Engineer: The target is a gamma-glutamylcyclotransferase family protein from Marinobacter, with this sequence: MSLNRVGVYGTLKKGYSNHHFLTKAHFVGCCRLKQIILYDIGPFPGAKLRPSYGVDVEVYDVTNEIFARLDELEGHKPRAPRSGEYDRRQLETPFGPVWIYIYNPDVSGLPEIRRGGWPDGSTSLRRGALRWRS

The starting design is a 69-residue minibinder: SVLAAAERVLREVEASSLPPGEKRHQVRRKLELLDWLRQKRAAGVSERELFRYLAAHDRRFREVLRRHQ

Predicted starting complex, target first:
């Protein structure tokens, strides 16, 4: 049975709005990736492929069927990856190669998320609002 | 209002000729945006700041603003 190893850092994380896409996926573990940096898009975060102090990522093994549903959710277009909302790239991790969704649109002027990743569900809205106002 | 502009964008996406998968993605994104805007307005973030953000980062929203100047 073919499985794909995917790392998630936003709304797909446990406790967040889209995690239900992963309820039948196998949870592998967590790691912190310094190869990507997160930006606050507003309703969700987006990663750019640039160095950082680390981004907290949850890693899952998913079937091809689940992976296709994630691609649709993220607006990824496998035949034209730069034309979708997210590209995806394989990055080296403690769990081997892991697919990570990379946000294609320009993030100039958007806040960088510096504290190890997209915030927990209890405080994310308040921190996002404060970050924008400050 | 910023909510009215975002609702217009959602209606335009729903009425568009986008491929079904892309339309589902965009509809989900605009519904997420509406929820987020309601939360920010309830938290006291100004209309002006939210318009500035959307004009900078949402192409469909920018086009609606141009048409309704």
């Amino acid at each position: 049975m073919s499985l794909n190893r995917v790392g998630v850092y936003g709304t797909l994380k446990k406790g967040y709005s889209n995690h239900h896409f992963l309820t039948k996926a196998h949870f592998v573990g967590c790691c912190r990736l310094k190869q990507i940096i997160l930006y606050d898009i507003g309703p969700f975060p987006g990663a750019k492929l640039r160095p950082s102090y680390g981004v907290d990522v949850e890693v899952y093994d998913v079937t091809n069927e689940i992976f296709a549903r994630l691609d649709e959710l993220e607006g990824h277009k496998p035949r034209a990856p730069r034309s979708g909302e997210y590209d995806r790239r394989q990055l080296e991790t403690p769990f081997g190669p892991v697919w990570i969704y990379i946000y294609n649109p320009d993030v100039s002027g958007l806040p960088e998320i510096r504290r190890g990743g997209w915030p927990d569900g209890s405080t994310s809205l308040r921190r996002g609002a404060l970050r924008w106002r400050s | 209002s910023v909510l009215a502009a975002a609702e217009r964008v959602l209606r335009e996406v729903e009425a568009s000729s986008l491929p079904p998968g892309e339309k589902r993605h965009q509809v989900r994104r605009k519904l997420e945006l509406l929820d987020w805007l309601r939360q920010k307005r309830a938290a006291g973030v100004s209309e002006r700041e939210l318009f500035r953000y959307l004009a900078a980062h949402d192409r469909r929203f920018r086009e609606v603003l141009r048409r309704h100047q």

What is the site like?

Analyst: It is mostly loops. The target's D40 to F44 and P105 to P111 offer nonpolar patches and exposed backbone, while E72, E74 and E85 form an acidic region near K77. All structures here are predictions, and every verdict on binding is computed from them rather than measured.

Engineer: Each trial builds on the baseline, the best design so far. What comes of Y to L at position 53 with R to Y at position 60, both in helix 3?

Analyst: The calculation strongly favors the pair, which becomes the baseline. L53 gives up tyrosine's hydrogen bond to the target's I41 backbone but packs against I41, G42 and W132. Where R60 had no steady partner, Y60 rests on the target's E85 and P105. The binder also shifts, and neither substitution can take sole credit.

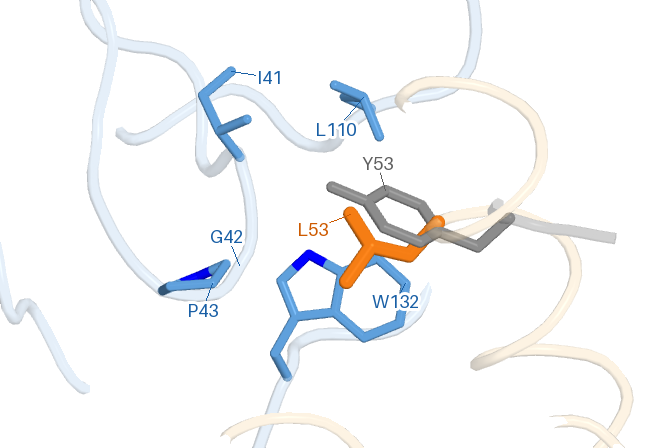
Y to L at position 53, with the old side chain gray, the new one orange, and target residues including I41, G42 and W132 blue. Only one of the repeated predictions is pictured each time, with dashes for its possible hydrogen bonds; the text counts only contacts that most of the models share.

Engineer: What about H to R at position 57, in the same helix?

Analyst: It is strongly disfavored. Arginine keeps the hydrogen bond to the target's I41 backbone and adds a salt bridge to D40, but packs on L110 instead of F44 as the binder moves. The compact histidine ring may fit this loop better.

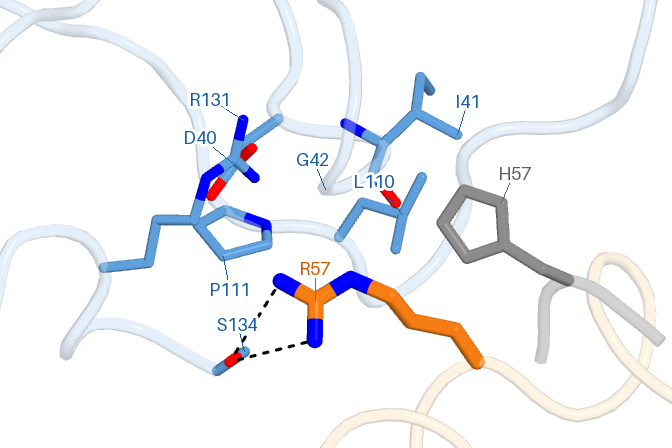
H to R at position 57, overlaid near target D40, I41 and L110.

Engineer: And R to M at position 29, in helix 2, with L to Y at position 53?

Analyst: The calculation disfavors this heavily. M29 still touches the target's F44 but cannot make arginine's salt bridges to E74 and E85, and in the altered pose Y53 only grazes D40 to G42. The lost charge is a plausible cause, though not an isolated one.

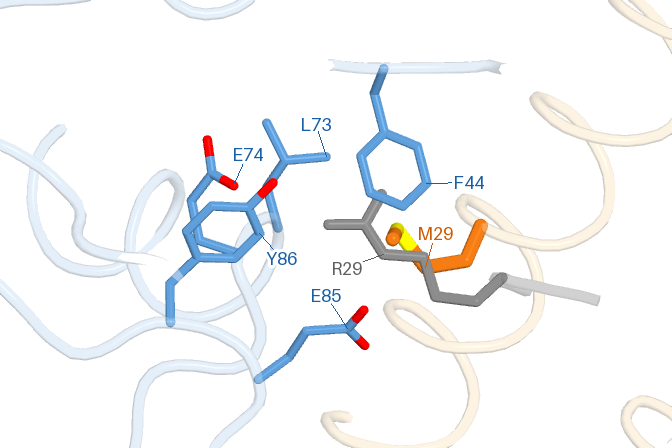
R to M at position 29, near target F44, E74 and E85.

Engineer: How does E to Y at position 22, in helix 2, fare?

Analyst: It is disfavored by a wide margin. Tyrosine lies against the target's G75, K77 and G84 and hydrogen bonds to the E85 backbone, but the salt bridge to K77 is gone. That charge pair seems worth more than the added packing.

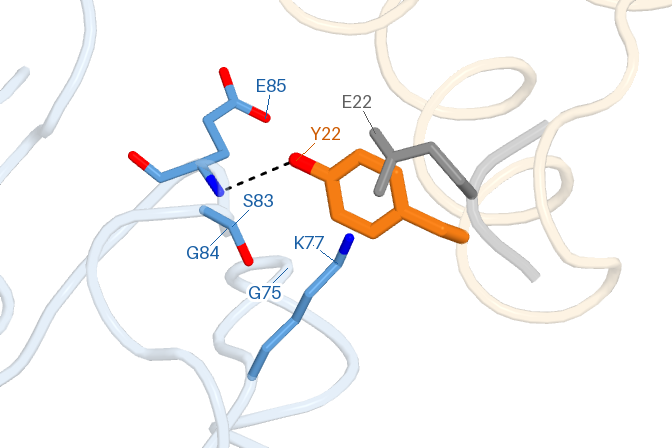
E to Y at position 22, beside target G75, K77 and E85.

Engineer: What of L to M at position 53 with L to R at position 65, later in helix 3?

Analyst: The calculation favors them, and both enter the baseline. Flexible M53 stays on the target's I41 and G42 and trades W132 for L110. Position 65 has no lasting target contact before or after, so its share is unclear.

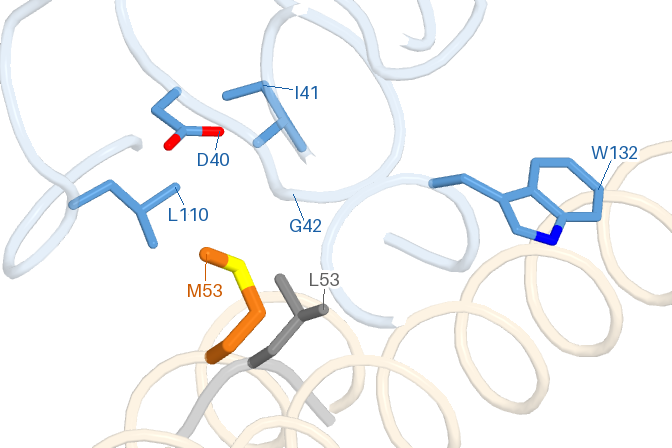
L to M at position 53, among target I41, G42, L110 and W132.

Engineer: And R to H at position 28, in helix 2?

Analyst: That is strongly disfavored. R28 hydrogen bonds to the target's L73 backbone, whereas histidine packs against L73 and bonds to N18. The binder moves, and its M53 leaves the target's I41 and G42. Arginine's reach may help hold the pose.

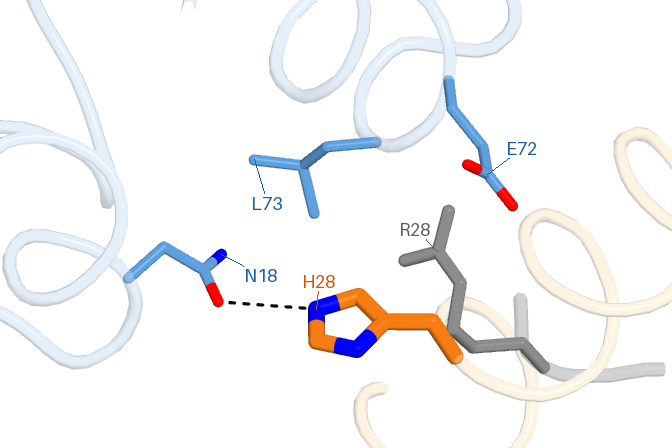
R to H at position 28, near target N18, E72 and L73.

Engineer: Take R to K at position 29 with Q to R at position 39, both in helix 2.

Analyst: The calculation sharply disfavors the combination. Lysine retains the target's F44 but loses the E74 and E85 salt bridges, and the pose changes. Position 39 finds no steady partner either way. This suggests that arginine's broad guanidinium group matters at 29, beyond charge alone.

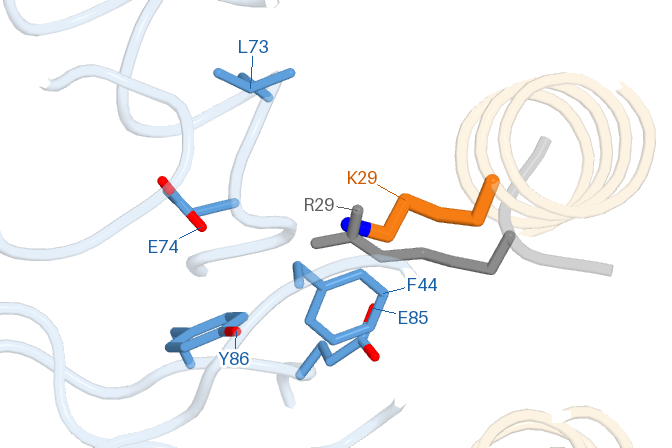
R to K at position 29, with target F44, E74 and E85.

Engineer: What does H to D at position 68, near the binder's C terminus, do?

Analyst: It is heavily disfavored. Histidine merely brushes the target's K77, and aspartate makes no stable contact. Elsewhere, the binder's E32 comes off the target's P43. These small changes do not explain so large an effect.

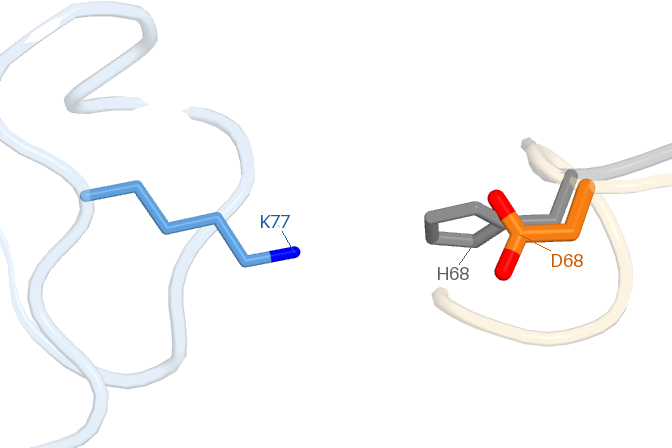
H to D at position 68, with target K77.

Engineer: How about R to I at position 28 with M to F at position 53?

Analyst: The calculation strongly disfavors it. Isoleucine touches the target's L73 but has no side-chain donor for its backbone. F53 keeps I41 and G42 while exchanging L110 for P43 and W132. The repositioned binder also loses the salt bridge from its R59 to the target's D106. Either substitution could be responsible.

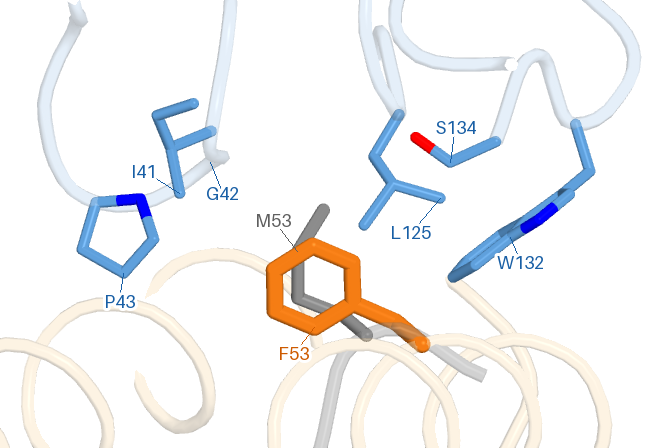
M to F at position 53, overlaid near target I41, P43 and W132.

Engineer: And R to M at position 24 with K to R at position 40, in helix 2?

Analyst: The calculation is about indifferent, so the baseline stands. Neither original residue steadily engages the target, nor does M24, and R40 only skims the target's S124. The binder's Q39 picks up the target's L130 without evident benefit.

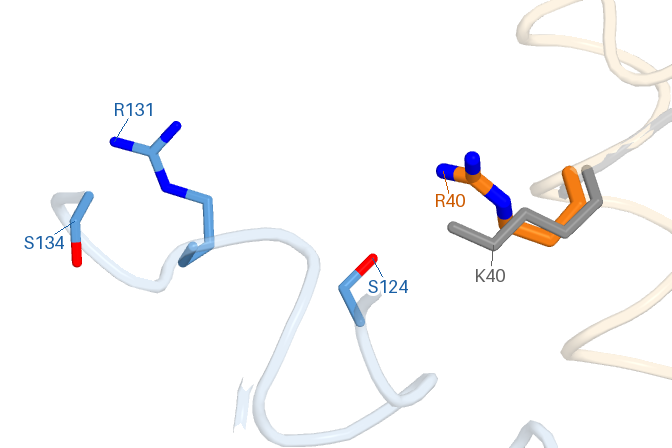
K to R at position 40, near target S124, R131 and S134.

Engineer: What happens with M to Y at position 53 alone?

Analyst: It is favored and becomes the baseline. Tyrosine preserves methionine's packing on the target's I41, G42 and L110, extends it to D40 and P111, and hydrogen bonds to D40. A ring tipped with a hydroxyl appears to suit a nonpolar patch with an acidic edge. The binder's R52 and R59 also gain hydrogen bonds to the target backbone, at G109 and D106 respectively.

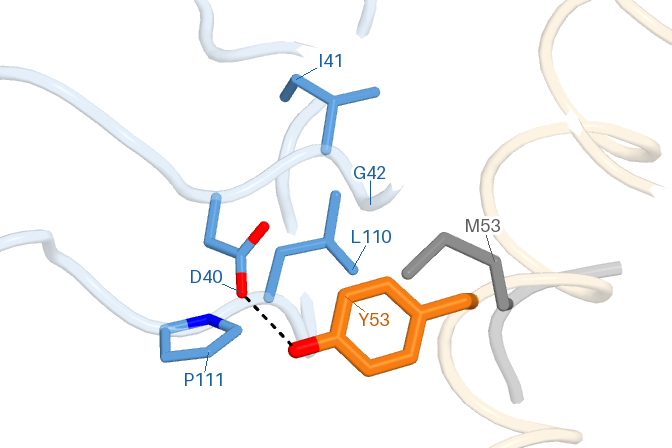
M to Y at position 53, among target D40, I41, L110 and P111.

Engineer: What about R to H at position 59, in helix 3?

Analyst: The calculation disfavors it by a large margin. Arginine forms a salt bridge with the target's D106 and bonds to the backbone of D106 and S108. Histidine, shorter and mostly neutral, holds none of these, which probably explains why the binder shifts.

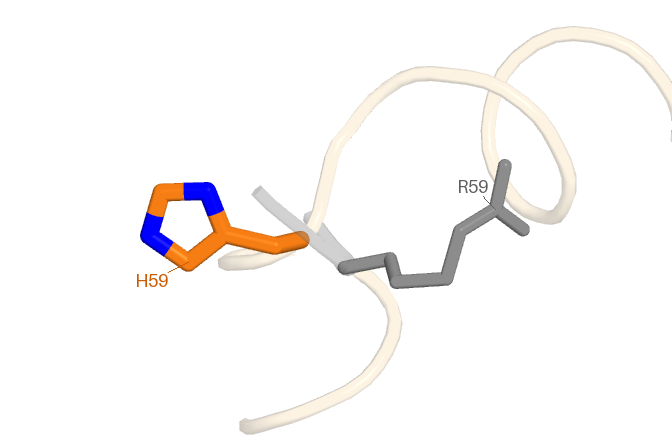
R to H at position 59, with the old binder laid onto the new pose and no target residue near enough to draw.

Engineer: And Q to Y at position 39?

Analyst: It is neither favored nor disfavored, and is not kept. Tyrosine reaches the target's W132 where glutamine had no regular partner, but this peripheral packing apparently adds little.

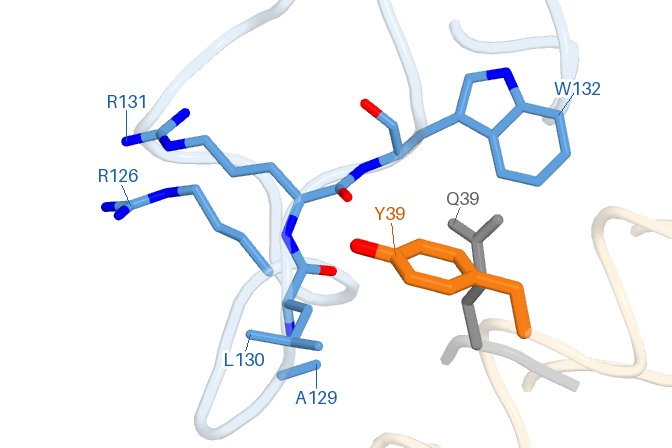
Q to Y at position 39, near target L130, R131 and W132.

Engineer: How does H to Q at position 68 compare?

Analyst: The calculation has no real preference, so H68 stays. Glutamine also loses the faint contact with the target's K77, which suggests that the earlier penalty comes from something particular to aspartate.

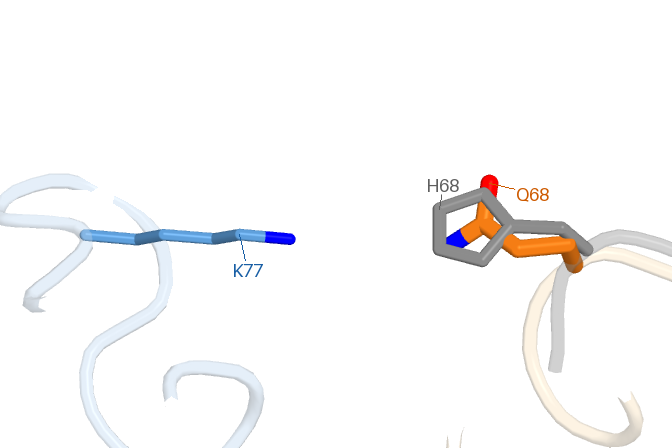
H to Q at position 68, with target K77.

Engineer: Consider E to P at position 32, in helix 2, with Y to Q at position 53.

Analyst: This trial is strongly disfavored. In the baseline, E32 rests on the target's P43 and Y53 spans the D40 and L110 region. The variant cannot be placed reliably, so its contacts are unknown. Proline may disrupt the helix, and glutamine lacks the ring, but their effects cannot be separated.

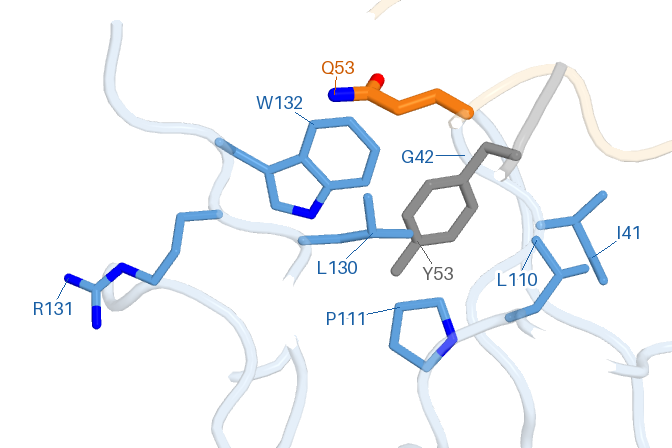
Y to Q at position 53, with target I41, G42, L110 and P111.

Engineer: What about K to T at position 40?

Analyst: The calculation heavily disfavors it. Lysine has no steady contact and threonine hardly reaches the target's L125, so local contacts offer no explanation. Yet the binder moves, and its R28 and R52 lose their bonds to the target backbone. Beta-branched threonine may support the helix less well than lysine or arginine.

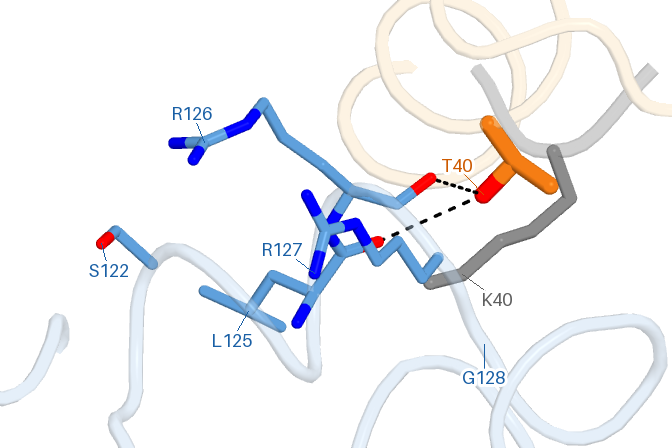
K to T at position 40, near target S122, L125 and R126.

Engineer: And R to I at position 28 with L to F at position 31, a helical turn away?

Analyst: Together they are strongly disfavored. Packing again replaces the hydrogen bond to the target's L73 backbone, while position 31 stays unengaged. In the shifted binder, Y53 loses the target's D40. The common thread with earlier trials is the removal of R28.

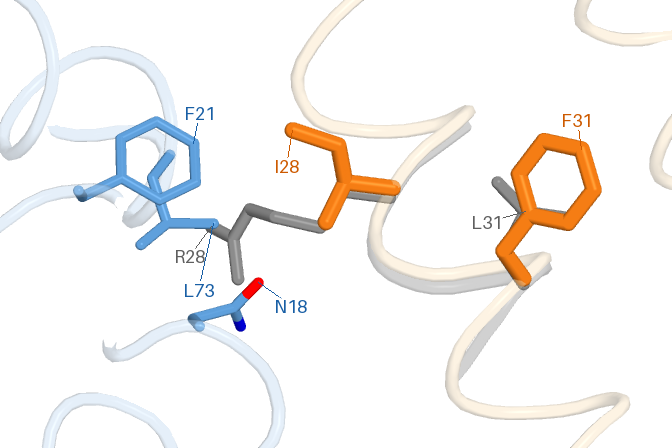
R to I at position 28 and L to F at position 31, overlaid near target N18, F21 and L73.

Engineer: What comes of R to W at position 59 with Y to F at position 60?

Analyst: The calculation sharply disfavors the pair. Tryptophan loses arginine's hold on the target's D106 and S108. Phenylalanine, lacking the hydroxyl, loses the bond to the E85 backbone along with the packing on E85 and P105. The binder moves, and either loss could contribute.

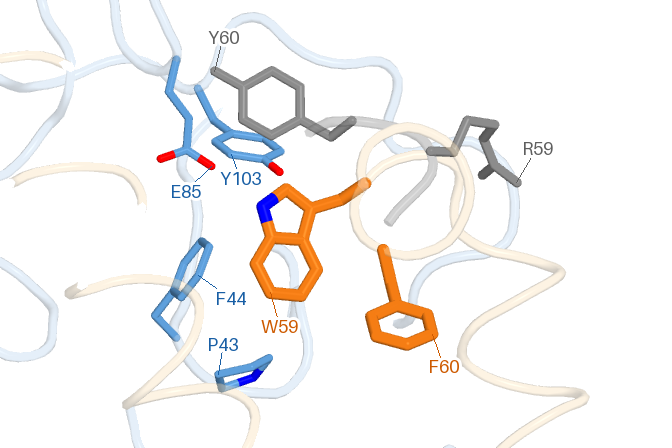
R to W at position 59 and Y to F at position 60, overlaid near target P43, F44 and E85.

Engineer: And H to F at position 25, in helix 2, with H to R at position 57?

Analyst: That is heavily disfavored, with no trustworthy pose to inspect. In the baseline, H25 lies on the target's G75 and hydrogen bonds to E85, a bond phenylalanine's ring cannot make, while H57 engages I41 and F44. Since R57 is strongly disfavored alone, the effect of F25 remains uncertain.

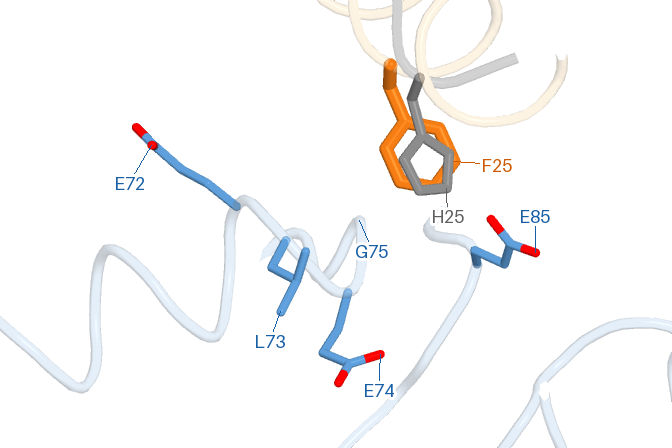
H to F at position 25, with target E74, G75 and E85.

Engineer: Which design is best overall?

Analyst: The calculation strongly favors this one over the start, and its predicted interface is confident: SVLAAAERVLREVEASSLPPGEKRHQVRRKLELLDWLRQKRAAGVSERELFRYLAAHDRYFREVRRRHQ

Position 53 is back to tyrosine, so the net substitutions are R to Y at position 60 and L to R at position 65. Its contacts make Y60 the likelier contributor, though no trial isolates it.

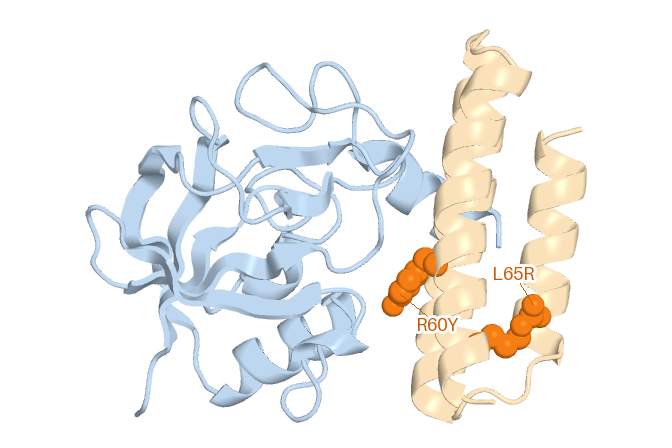
The whole final complex, with the target pale blue, the binder pale orange, and the changed side chains Y60 and R65 as orange spheres.

Engineer: So what does this target want from a binder?

Analyst: On helix 2, the predictions favor matched polar groups: acidic E22 for the target's K77, long R28 for the L73 backbone, and R29 for E74 and E85. The binder's H25 bonds to the target's E85, and its W36, never varied, covers G42 and P43.

On helix 3, they favor Y53 between the target's D40 and L110, compact H57 against I41 and F44, R59 at D106, and probably Y60 against E85 and P105.

They disfavor replacing those arginines, threonine at binder position 40, aspartate at 68, and possibly proline within helix 2. New contacts alone are a poor guide: a salt bridge from the binder's R24 to the target's E72 recurs in shifted, disfavored poses. The predictions favor keeping both helices seated on the target's loops together.